Side-chain swaps in an antibody Fv designed against a Leptospira DUF5615 domain-containing protein

Target, a DUF5615 domain-containing protein from Leptospira: MLLYDANLSPNLVEHLSDIFPNSKHVFSLGIQSSDELIWEKAYEKKLIIVTKDNDFNKILEKKGFPPKIIQIKRGNCSTSSVVTLLKENCETIIAFTKNPEAGILFLV

Starting Fv: VH: EVTLKESGPALVKPTQTLTLTCTFSGFSATSRLFEVGWIRQPPGKALEWLANIKWNDKKRYNPSLKNRLTISKDTSKNQVVLTMTNMDPVDTATYYCARDGLAAFDVWGQGTMVTVSS VL: DIQMTQSPSSLSASVGDRVTITCLASEDIDGFLAWYQQKPGKAPKLLIYAADDLESGVPSRFSGSGSGTDYTLTISSLQPEDFATYYCQQIYSLPYTFGGGTKVEIK

Structure prediction before any mutation:
Amino acid sequence: MLLYDANLSPNLVEHLSDIFPNSKHVFSLGIQSSDELIWEKAYEKKLIIVTKDNDFNKILEKKGFPPKIIQIKRGNCSTSSVVTLLKENCETIIAFTKNPEAGILFLV
Amino acid sequence: EVTLKESGPALVKPTQTLTLTCTFSGFSATSRLFEVGWIRQPPGKALEWLANIKWNDKKRYNPSLKNRLTISKDTSKNQVVLTMTNMDPVDTATYYCARDGLAAFDVWGQGTMVTVSS
Amino acid sequence: DIQMTQSPSSLSASVGDRVTITCLASEDIDGFLAWYQQKPGKAPKLLIYAADDLESGVPSRFSGSGSGTDYTLTISSLQPEDFATYYCQQIYSLPYTFGGGTKVEIK
């Protein structure tokens, strides 16, 4: 469901598996070194990219979606804080995945 | 308002099976965030986590007690049930049910004291 | 199992004092830590979740900090109603272990 970028912990996959099943981390796919490779793999596997930085915004503006982007706007924070944020926004995220008019979601 | 309340016997004999019921209100057992757990506290001692149950019926048990514990839920009655077999005097404690919210047990029942004695 | 070592086991302080309680995890728990307050005869009450997030309705004199294995609960100005036992808990991995508690007494 989700593809977690290298700036997020691989442990998110396990901690959120009951809420966001079939999610992956870029480390498990060996693609962490290239935003364009991450973009293409997310498109291919129909995954939504989750990231802390804004590097994918330019690709999204140029290429459109899919893949969709969830951008976490919090600064340096623990994996527990990210888990809490994603759980707190669970229904918003699910609605976003189904919205054909939205390509990016900002979580603060 | 979110509430949880424990019910069950105050006294059990050694070797008997304890059954505790947690009746909750103010949140849904069908929410993807539903998670309720049981924690106990022997008199004057620290808290010990026992078990959790999630919305999808996934269960987690304290490994030191897993062969004695069973957790289940009845969504039609808003209840979570804990069963603990082969009770011993060292199991004398206050037993709490609590909602495991986003990242912690954010709402607790008042607790029920269970004494294990001949 | 992850061991949670809480210190001190008890302390005595005056109203208005800054109080710190520490919790040491036996391995990195990546911020999966909660702090609870428990008064005699009552259920625990959540104060801090995710190491540093204040639970709704908890006074702002309570704060949490730390990362990795080392975590701290701070009461910036101790009040008479803060007489209680404080527990940390990790929820990083099973079993979800608690610290041994810190009893705070007002002088």
């Amino acid at each position: 469901m989700l593809l977690y970028d290298a700036n997020l912990s691989p442990n998110l996959v396990e901690h959120l598996s009951d809420i966001f099943p079939n999610s992956k981390h870029v480390f498990s796919l060996g693609i962490q070194s290239s935003d364009e490779l991450i973009w293409e793999k997310a498109y291919e596997k129909k995954l939504i990219i989750v990231t802390k930085d804004n590097d994918f915004n330019k690709i999204l503006e140029k290429k459109g979606f899919p893949p969709k982007i969830i951008q976490i706007k919090r600064g340096n924070c623990s994996t527990s804080s990210v888990v809490t944020l994603l759980k707190e926004n669970c229904e918003t995220i699910i609605a976003f995945t189904k919205n054909p008019e939205a390509g990016i979601l900002f979580l603060v | 308002e979110v509430t949880l309340k424990e019910s069950g016997p105050a006294l059990v004999k050694p070797t008997q099976t304890l059954t505790l019921t947690c009746t909750f209100s103010g949140f849904s057992a069908t929410s993807r965030l539903f998670e309720v757990g049981w924690i106990r506290q022997p008199p004057g001692k620290a808290l010990e986590w026992l078990a959790n149950i999630k919305w999808n019926d996934k269960k987690r048990y304290n490994p030191s007690l897993k062969n004695r514990l069973t957790i289940s839920k009845d969504t039609s009655k808003n209840q979570v049930v804990l069963t603990m077999t082969n009770m011993d005097p060292v199991d004398t404690a206050t037993y709490y049910c609590a909602r495991d919210g986003l990242a912690a047990f954010d709402v607790w029942g008042q607790g029920t004291m269970v004494t294990v004695s001949s | 199992d992850i061991q949670m070592t809480q210190s001190p086991s008890s302390l005595s302080a005056s109203v208005g004092d800054r109080v710190t309680i520490t919790c040491l995890a036996s391995e990195d728990i990546d911020g999966f830590l909660a702090w609870y307050q428990q008064k005699p005869g009552k259920a625990p009450k959540l104060l801090i979740y995710a190491a540093d997030d204040l639970e709704s309705g908890v006074p702002s004199r309570f704060s949490g900090s730390g990362s990795g294995t080392d975590y701290t609960l701070t009461i910036s100005s101790l009040q008479p109603e803060d007489f209680a036992t404080y527990y940390c808990q990790q929820i990083y991995s099973l079993p979800y272990t608690f610290g041994g508690g810190t009893k705070v007494e007002i002088k």

The site was a mostly helical surface comprising target N11 to I19 and T79 to I94, with adjoining loops. In the starting design, the heavy chain met target D18 and the stretch from T84 to I94, while the light chain met target N11, H15 and the stretch from T79 to T84. Binder residues are always marked heavy or light, and are numbered sequentially along each chain. All structures and changes in binding were computed, not measured in a laboratory.

Candidate 1 swapped G to Y at light position 31, where the glycine backbone hydrogen-bonded to target S80. Predicted binding was greatly reduced. No reliable complex emerged, possibly because this part of CDR-L1 needed the small size or backbone freedom of glycine.

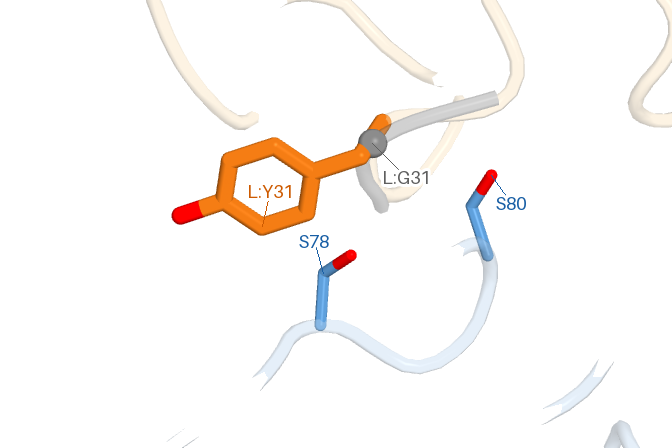
G to Y at light position 31 near target S78 and S80, with the old residue gray, the new one orange and target residues blue. Throughout, dashed lines are the polar contacts of just the one model drawn; the description keeps to bonds found in a majority of the models.

Candidate 2 combined N to Q at heavy position 56 with D to A at light position 30. The asparagine had grazed target D18, while the aspartate lay against T79 and hydrogen-bonded to it and to the S80 backbone. The pair was computed to be unfavorable. The new contacts were uncertain, but losing a carboxylate suited to the start of a target helix was a plausible cause.

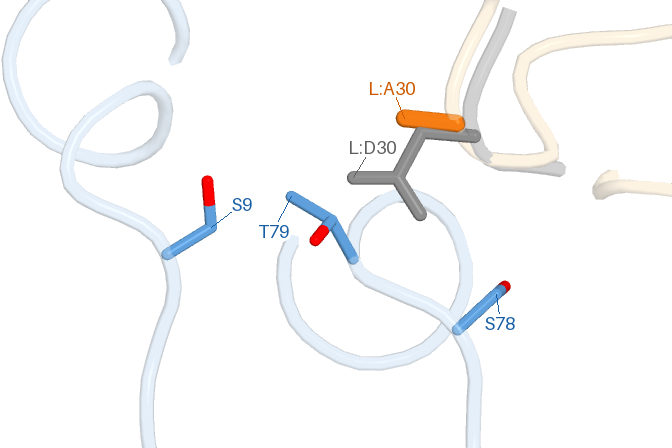
D to A at light position 30, with target S9, S78 and T79.

Candidate 3 carried L to R at heavy position 33 and F to R at light position 32. The leucine had rested on target K87, and the phenylalanine among H15, T79, S80 and V83. These swaps were predicted to weaken binding severely, and the Fv could not be placed reliably. Repulsion from K87 or lost aromatic packing could each have contributed.

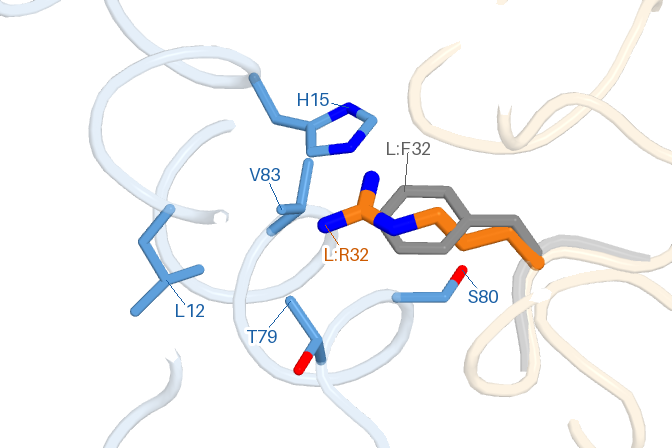
F to R at light position 32, overlaid on the earlier pose, with target L12, H15, T79, S80 and V83.

Candidate 4 swapped R to Y at heavy position 32, which lay against target C90 and I94. This was predicted to be highly damaging. The binding geometry was unresolved, though a rigid ring may have fitted poorly where a flexible chain had lain.

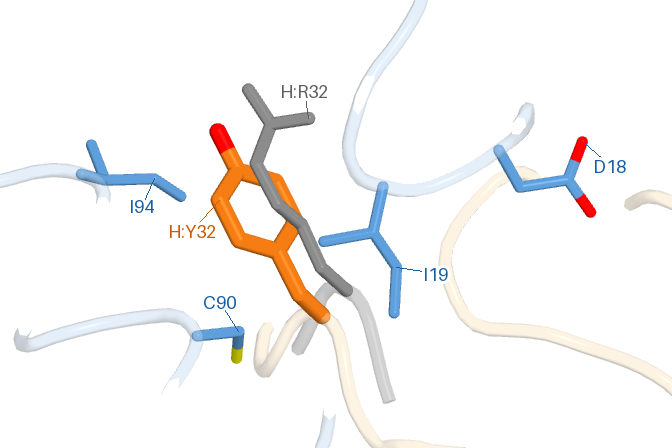
R to Y at heavy position 32, with target D18, I19, C90 and I94.

Candidate 5 swapped L to R at heavy position 102. This CDR-H3 leucine had nestled against target T84, K87 and E88, its backbone hydrogen-bonded to K87. Predicted binding was reduced, and no dependable contacts emerged. Despite the nearby acid, the patch probably suited a side chain that covered the carbon portions of these residues.

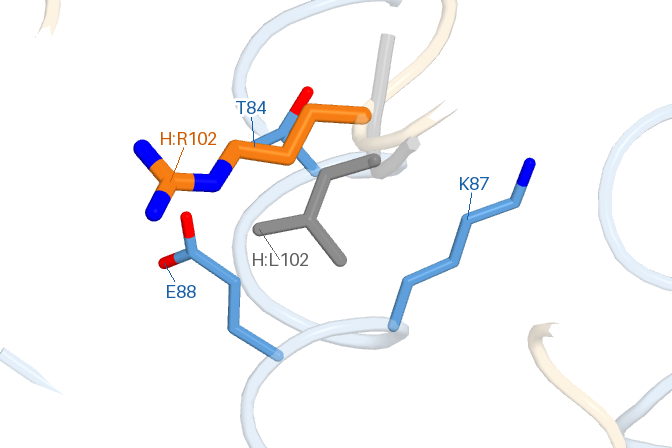
L to R at heavy position 102, with target T84, K87 and E88.

Candidate 6 paired R to Y at heavy position 32, beside target C90 and I94, with N to F at heavy position 56, at the edge of D18. The result was computed to be unfavorable, though less so than the tyrosine alone. The phenylalanine may have offset some of the cost, but the model was too uncertain to show how.

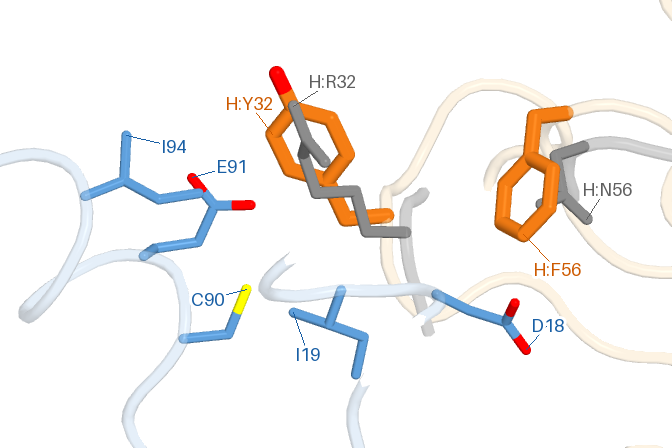
R to Y at heavy position 32 and N to F at heavy position 56, with target D18, I19, C90, E91 and I94.

Candidate 7 combined K to R at heavy position 58 with A to T at heavy position 103. The lysine had formed a salt bridge with target D18, and the alanine only brushed S80 and T84. Predicted binding was improved, and this replaced the start as the working design. Heavy R58 kept the salt bridge, heavy T103 contacted target V83 and T84 and hydrogen-bonded to the latter, and heavy W55 gained a hydrogen bond to the D18 backbone. Threonine may have filled a small gap, although neither swap was tested alone.

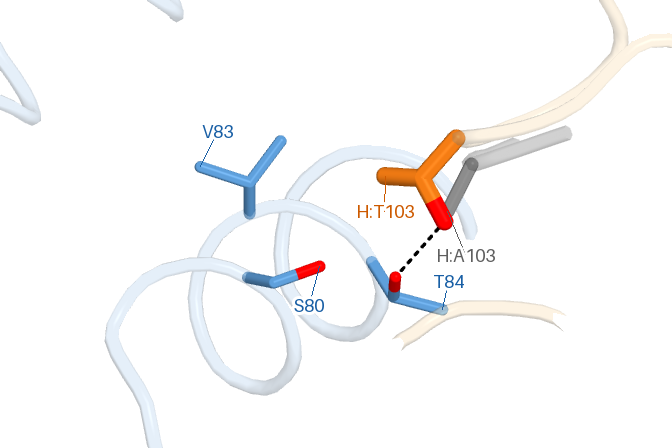
A to T at heavy position 103, with target S80, V83 and T84.

Candidate 8 carried L to F at heavy position 102, which contacted target T84, K87 and E88, and F to L at light position 32, which contacted H15, T79, S80 and V83. The exchange was predicted to weaken binding sharply. It gave no credible bound arrangement, suggesting that hydrophobicity without matching shape was insufficient at one or both positions.

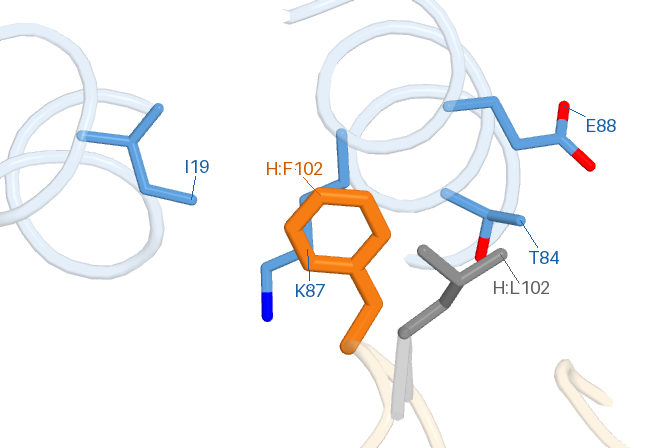
L to F at heavy position 102, overlaid on the earlier pose, with target I19, T84, K87 and E88.

Candidate 9 swapped R to K at heavy position 58, a salt-bridge partner of target D18, and L to Y at heavy position 102, over T84, K87 and E88. Predicted binding fell steeply, leaving the contacts undefined. Since lysine had made that salt bridge in the starting design, the tyrosine was the likelier cause.

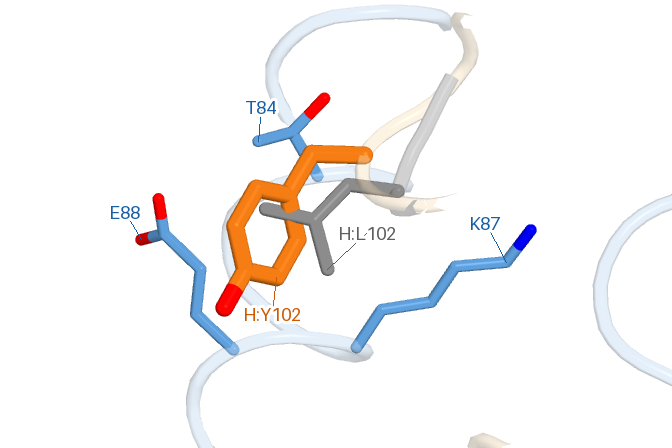
L to Y at heavy position 102, with target T84, K87 and E88.

Candidate 10 joined L to Q at heavy position 33, which leaned on target K87, with D to Q at light position 52, which had no consistent target contact. The pair was computed to be strongly unfavorable. No trustworthy complex formed, perhaps because a polar amide covered the hydrocarbon stem of K87 less well than leucine.

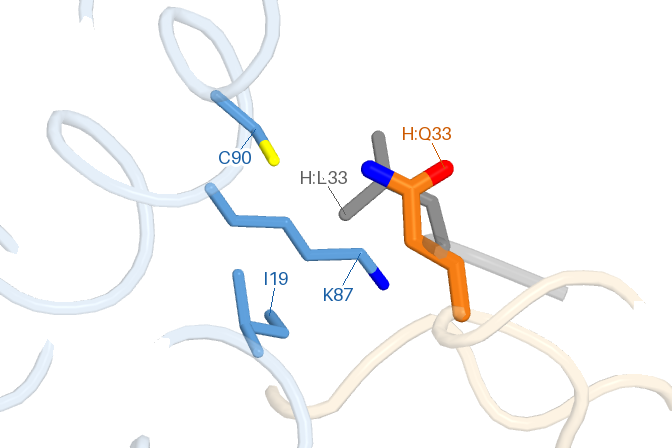
L to Q at heavy position 33, with target I19, K87 and C90.

Candidate 11 introduced T to L at heavy position 103 and F to Y at light position 32. The threonine had engaged target V83 and T84, and the phenylalanine the adjoining patch around H15 and S80. Together the swaps were predicted to be very damaging. Placement was uncertain, but both added bulk and may have crowded the surface near V83.

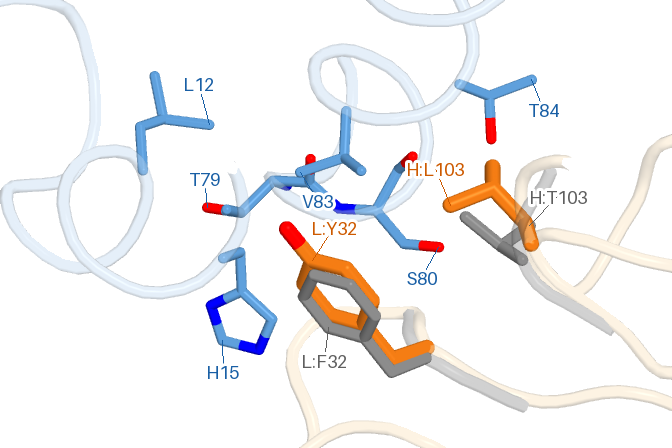
F to Y at light position 32 and T to L at heavy position 103, overlaid on the earlier pose, with target H15, T79, S80, V83 and T84.

Candidate 12 combined K to D at heavy position 54, which formed a salt bridge with target D18, and L to Y at heavy position 102, against T84, K87 and E88. Predicted binding was again greatly reduced, with no settled orientation. An aspartate facing D18 would be expected to repel it, although the tyrosine could also have explained the loss.

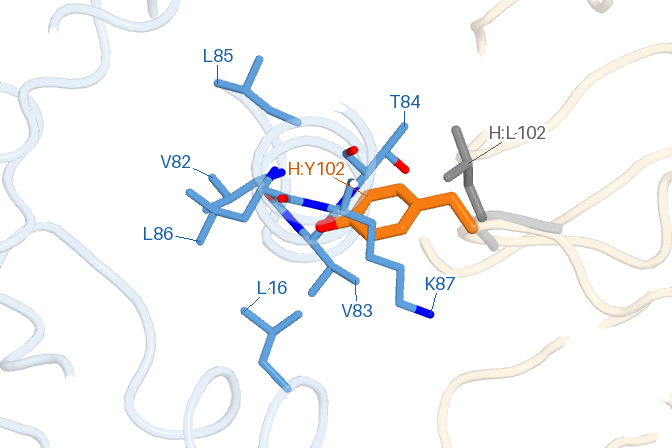
L to Y at heavy position 102, overlaid on the earlier pose, with target L16 and V82 through K87.

Candidate 13 swapped I to F at light position 91, a CDR-L3 residue in marginal contact with target H15. The swap was computed to be unfavorable. Phenylalanine also only skimmed H15, so the contacts did not explain the result.

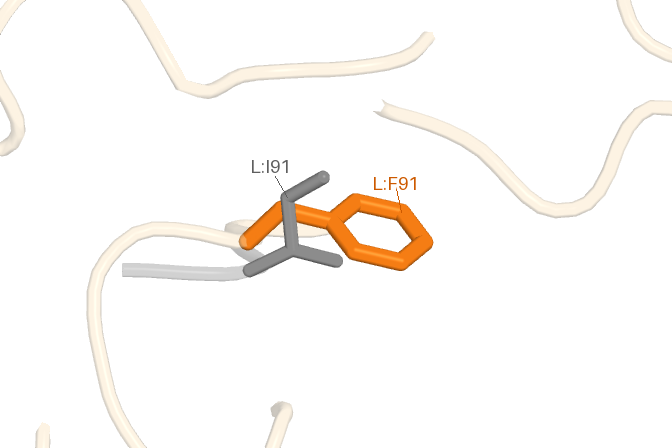
I to F at light position 91, with no target residue near enough to draw.

Candidate 14 swapped I to S at light position 91, again at the fringe of target H15. This was predicted to strengthen binding, and the serine entered the working design. Contact with H15 stayed marginal, and heavy T103 lost its hydrogen bond to target T84, so direct contacts offered no explanation. Taken with the phenylalanine result, this suggested that a smaller residue let the neighboring loops settle more favorably.

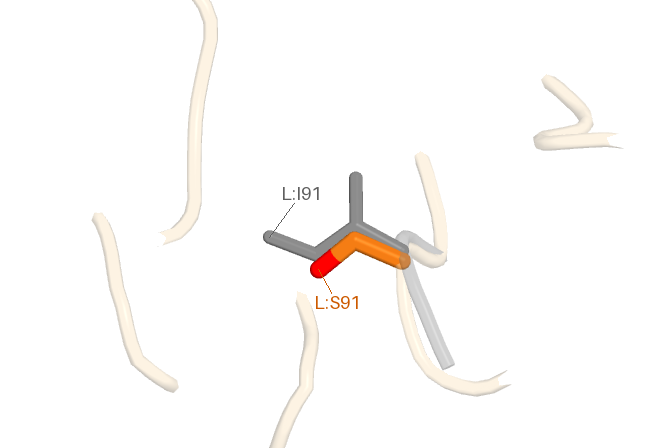
I to S at light position 91, with no target residue near enough to draw.

Candidate 15 carried R to M at heavy position 32 and F to H at light position 32. In the working design, the arginine touched target I94 and hydrogen-bonded to the I19 backbone, while the phenylalanine still covered H15, T79, S80 and V83. A large reduction in predicted binding followed, and the interface could not be defined. Methionine's inability to donate a side-chain hydrogen bond and histidine's smaller, more polar ring were both possible causes.

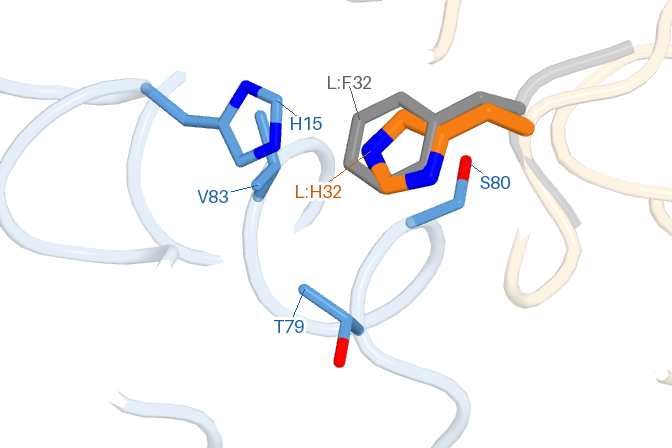
F to H at light position 32, with target H15, T79, S80 and V83.

Candidate 16 paired D to T at light position 30, hydrogen-bonded to target T79 and S80, with Y to G at light position 49, a framework residue lying on T84. The combination was predicted to be severely damaging. The modelled complex was unreliable, and removal of either the carboxylate or the ring may have been responsible.

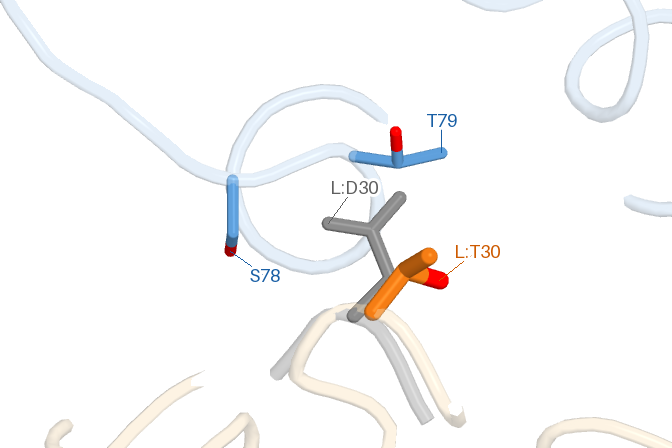
D to T at light position 30, with target S78 and T79.

Candidate 17 swapped D to F at heavy position 100 and G to W at heavy position 101. The aspartate had made no lasting target contact, and the glycine just reached target K87. The pair was predicted to be advantageous, and both swaps were carried forward. Heavy F100 only grazed K87, heavy W101 had no persistent target partner, and heavy L102 and light Y49 lost their packing against T84. These contacts did not account for the gain, which may have come from a change in the shape or stiffness of CDR-H3.

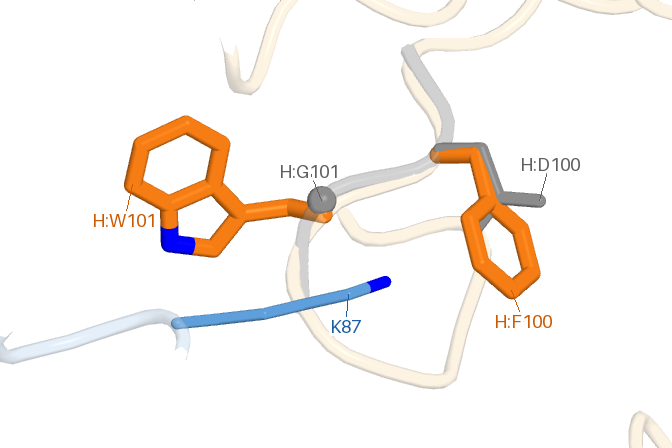
D to F at heavy position 100 and G to W at heavy position 101, with target K87.

Candidate 18 combined L to S at heavy position 33, by then against target I19 and K87, with D to E at light position 30, still bonded to T79 and S80. The result was computed to be strongly unfavorable. Light E30 kept contact with T79 and S80 and added hydrogen bonds to target S9 and N11, but lost the side-chain bond to the T79 backbone. Heavy S33 no longer engaged the target. The new polar contacts apparently could not make up for these losses.

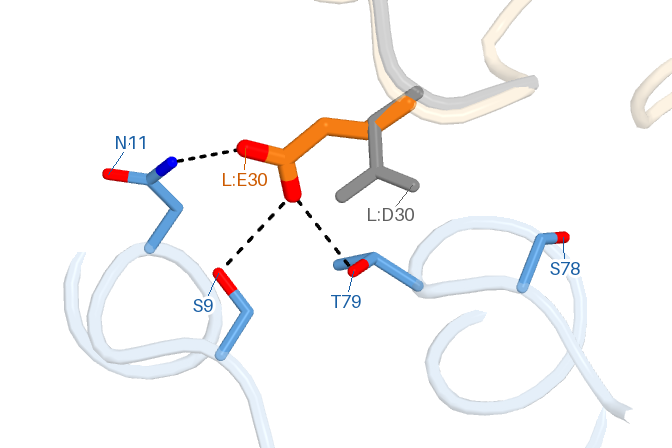
D to E at light position 30, with target S9, N11, S78 and T79.

The best design overall was candidate 17, whose predicted binding was greatly improved over the start and whose interface was modelled with confidence. It carried heavy R58, F100, W101 and T103 together with light S91.

Final Fv: VH: EVTLKESGPALVKPTQTLTLTCTFSGFSATSRLFEVGWIRQPPGKALEWLANIKWNDRKRYNPSLKNRLTISKDTSKNQVVLTMTNMDPVDTATYYCARFWLTAFDVWGQGTMVTVSS VL: DIQMTQSPSSLSASVGDRVTITCLASEDIDGFLAWYQQKPGKAPKLLIYAADDLESGVPSRFSGSGSGTDYTLTISSLQPEDFATYYCQQSYSLPYTFGGGTKVEIK

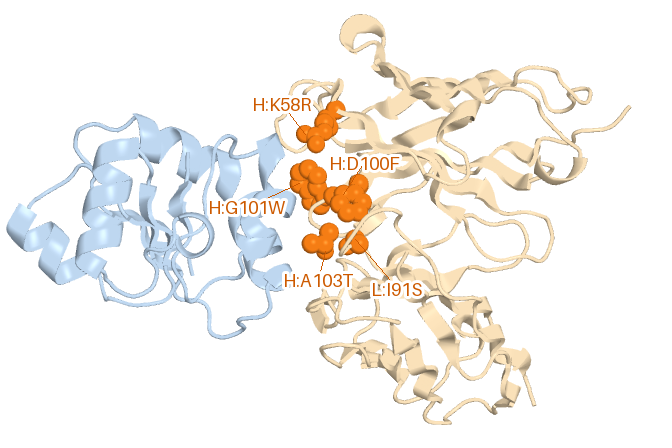
The whole final complex, with the target pale blue, the binder pale orange and side chains that differ from the start as orange spheres.

Against this target, the predictions favored basic side chains at heavy 54 and 58 facing target D18, supported by hydrogen bonds from heavy W55 and N56. They favored leucines at heavy 33 and 102 around target K87, and arginine at heavy 32 along target C90 and I94. On the light chain, they favored D30 and G31 against target T79 and S80, and F32 between target H15 and V83. Light Y92 hydrogen-bonded to target N11 and H15 but was never varied.

Predicted gains came with conservative or peripheral swaps: arginine at heavy 58 with threonine at heavy 103, a small residue at light 91, and paired aromatics at heavy 100 and 101. The predictions argued against tyrosine at light 31 or heavy 32, phenylalanine at light 91 and arginine at heavy 102. On the evidence of paired swaps only, they also disfavored polar residues at heavy 33, an acid at heavy 54, aromatics at heavy 102 and every tested replacement of light D30 or F32.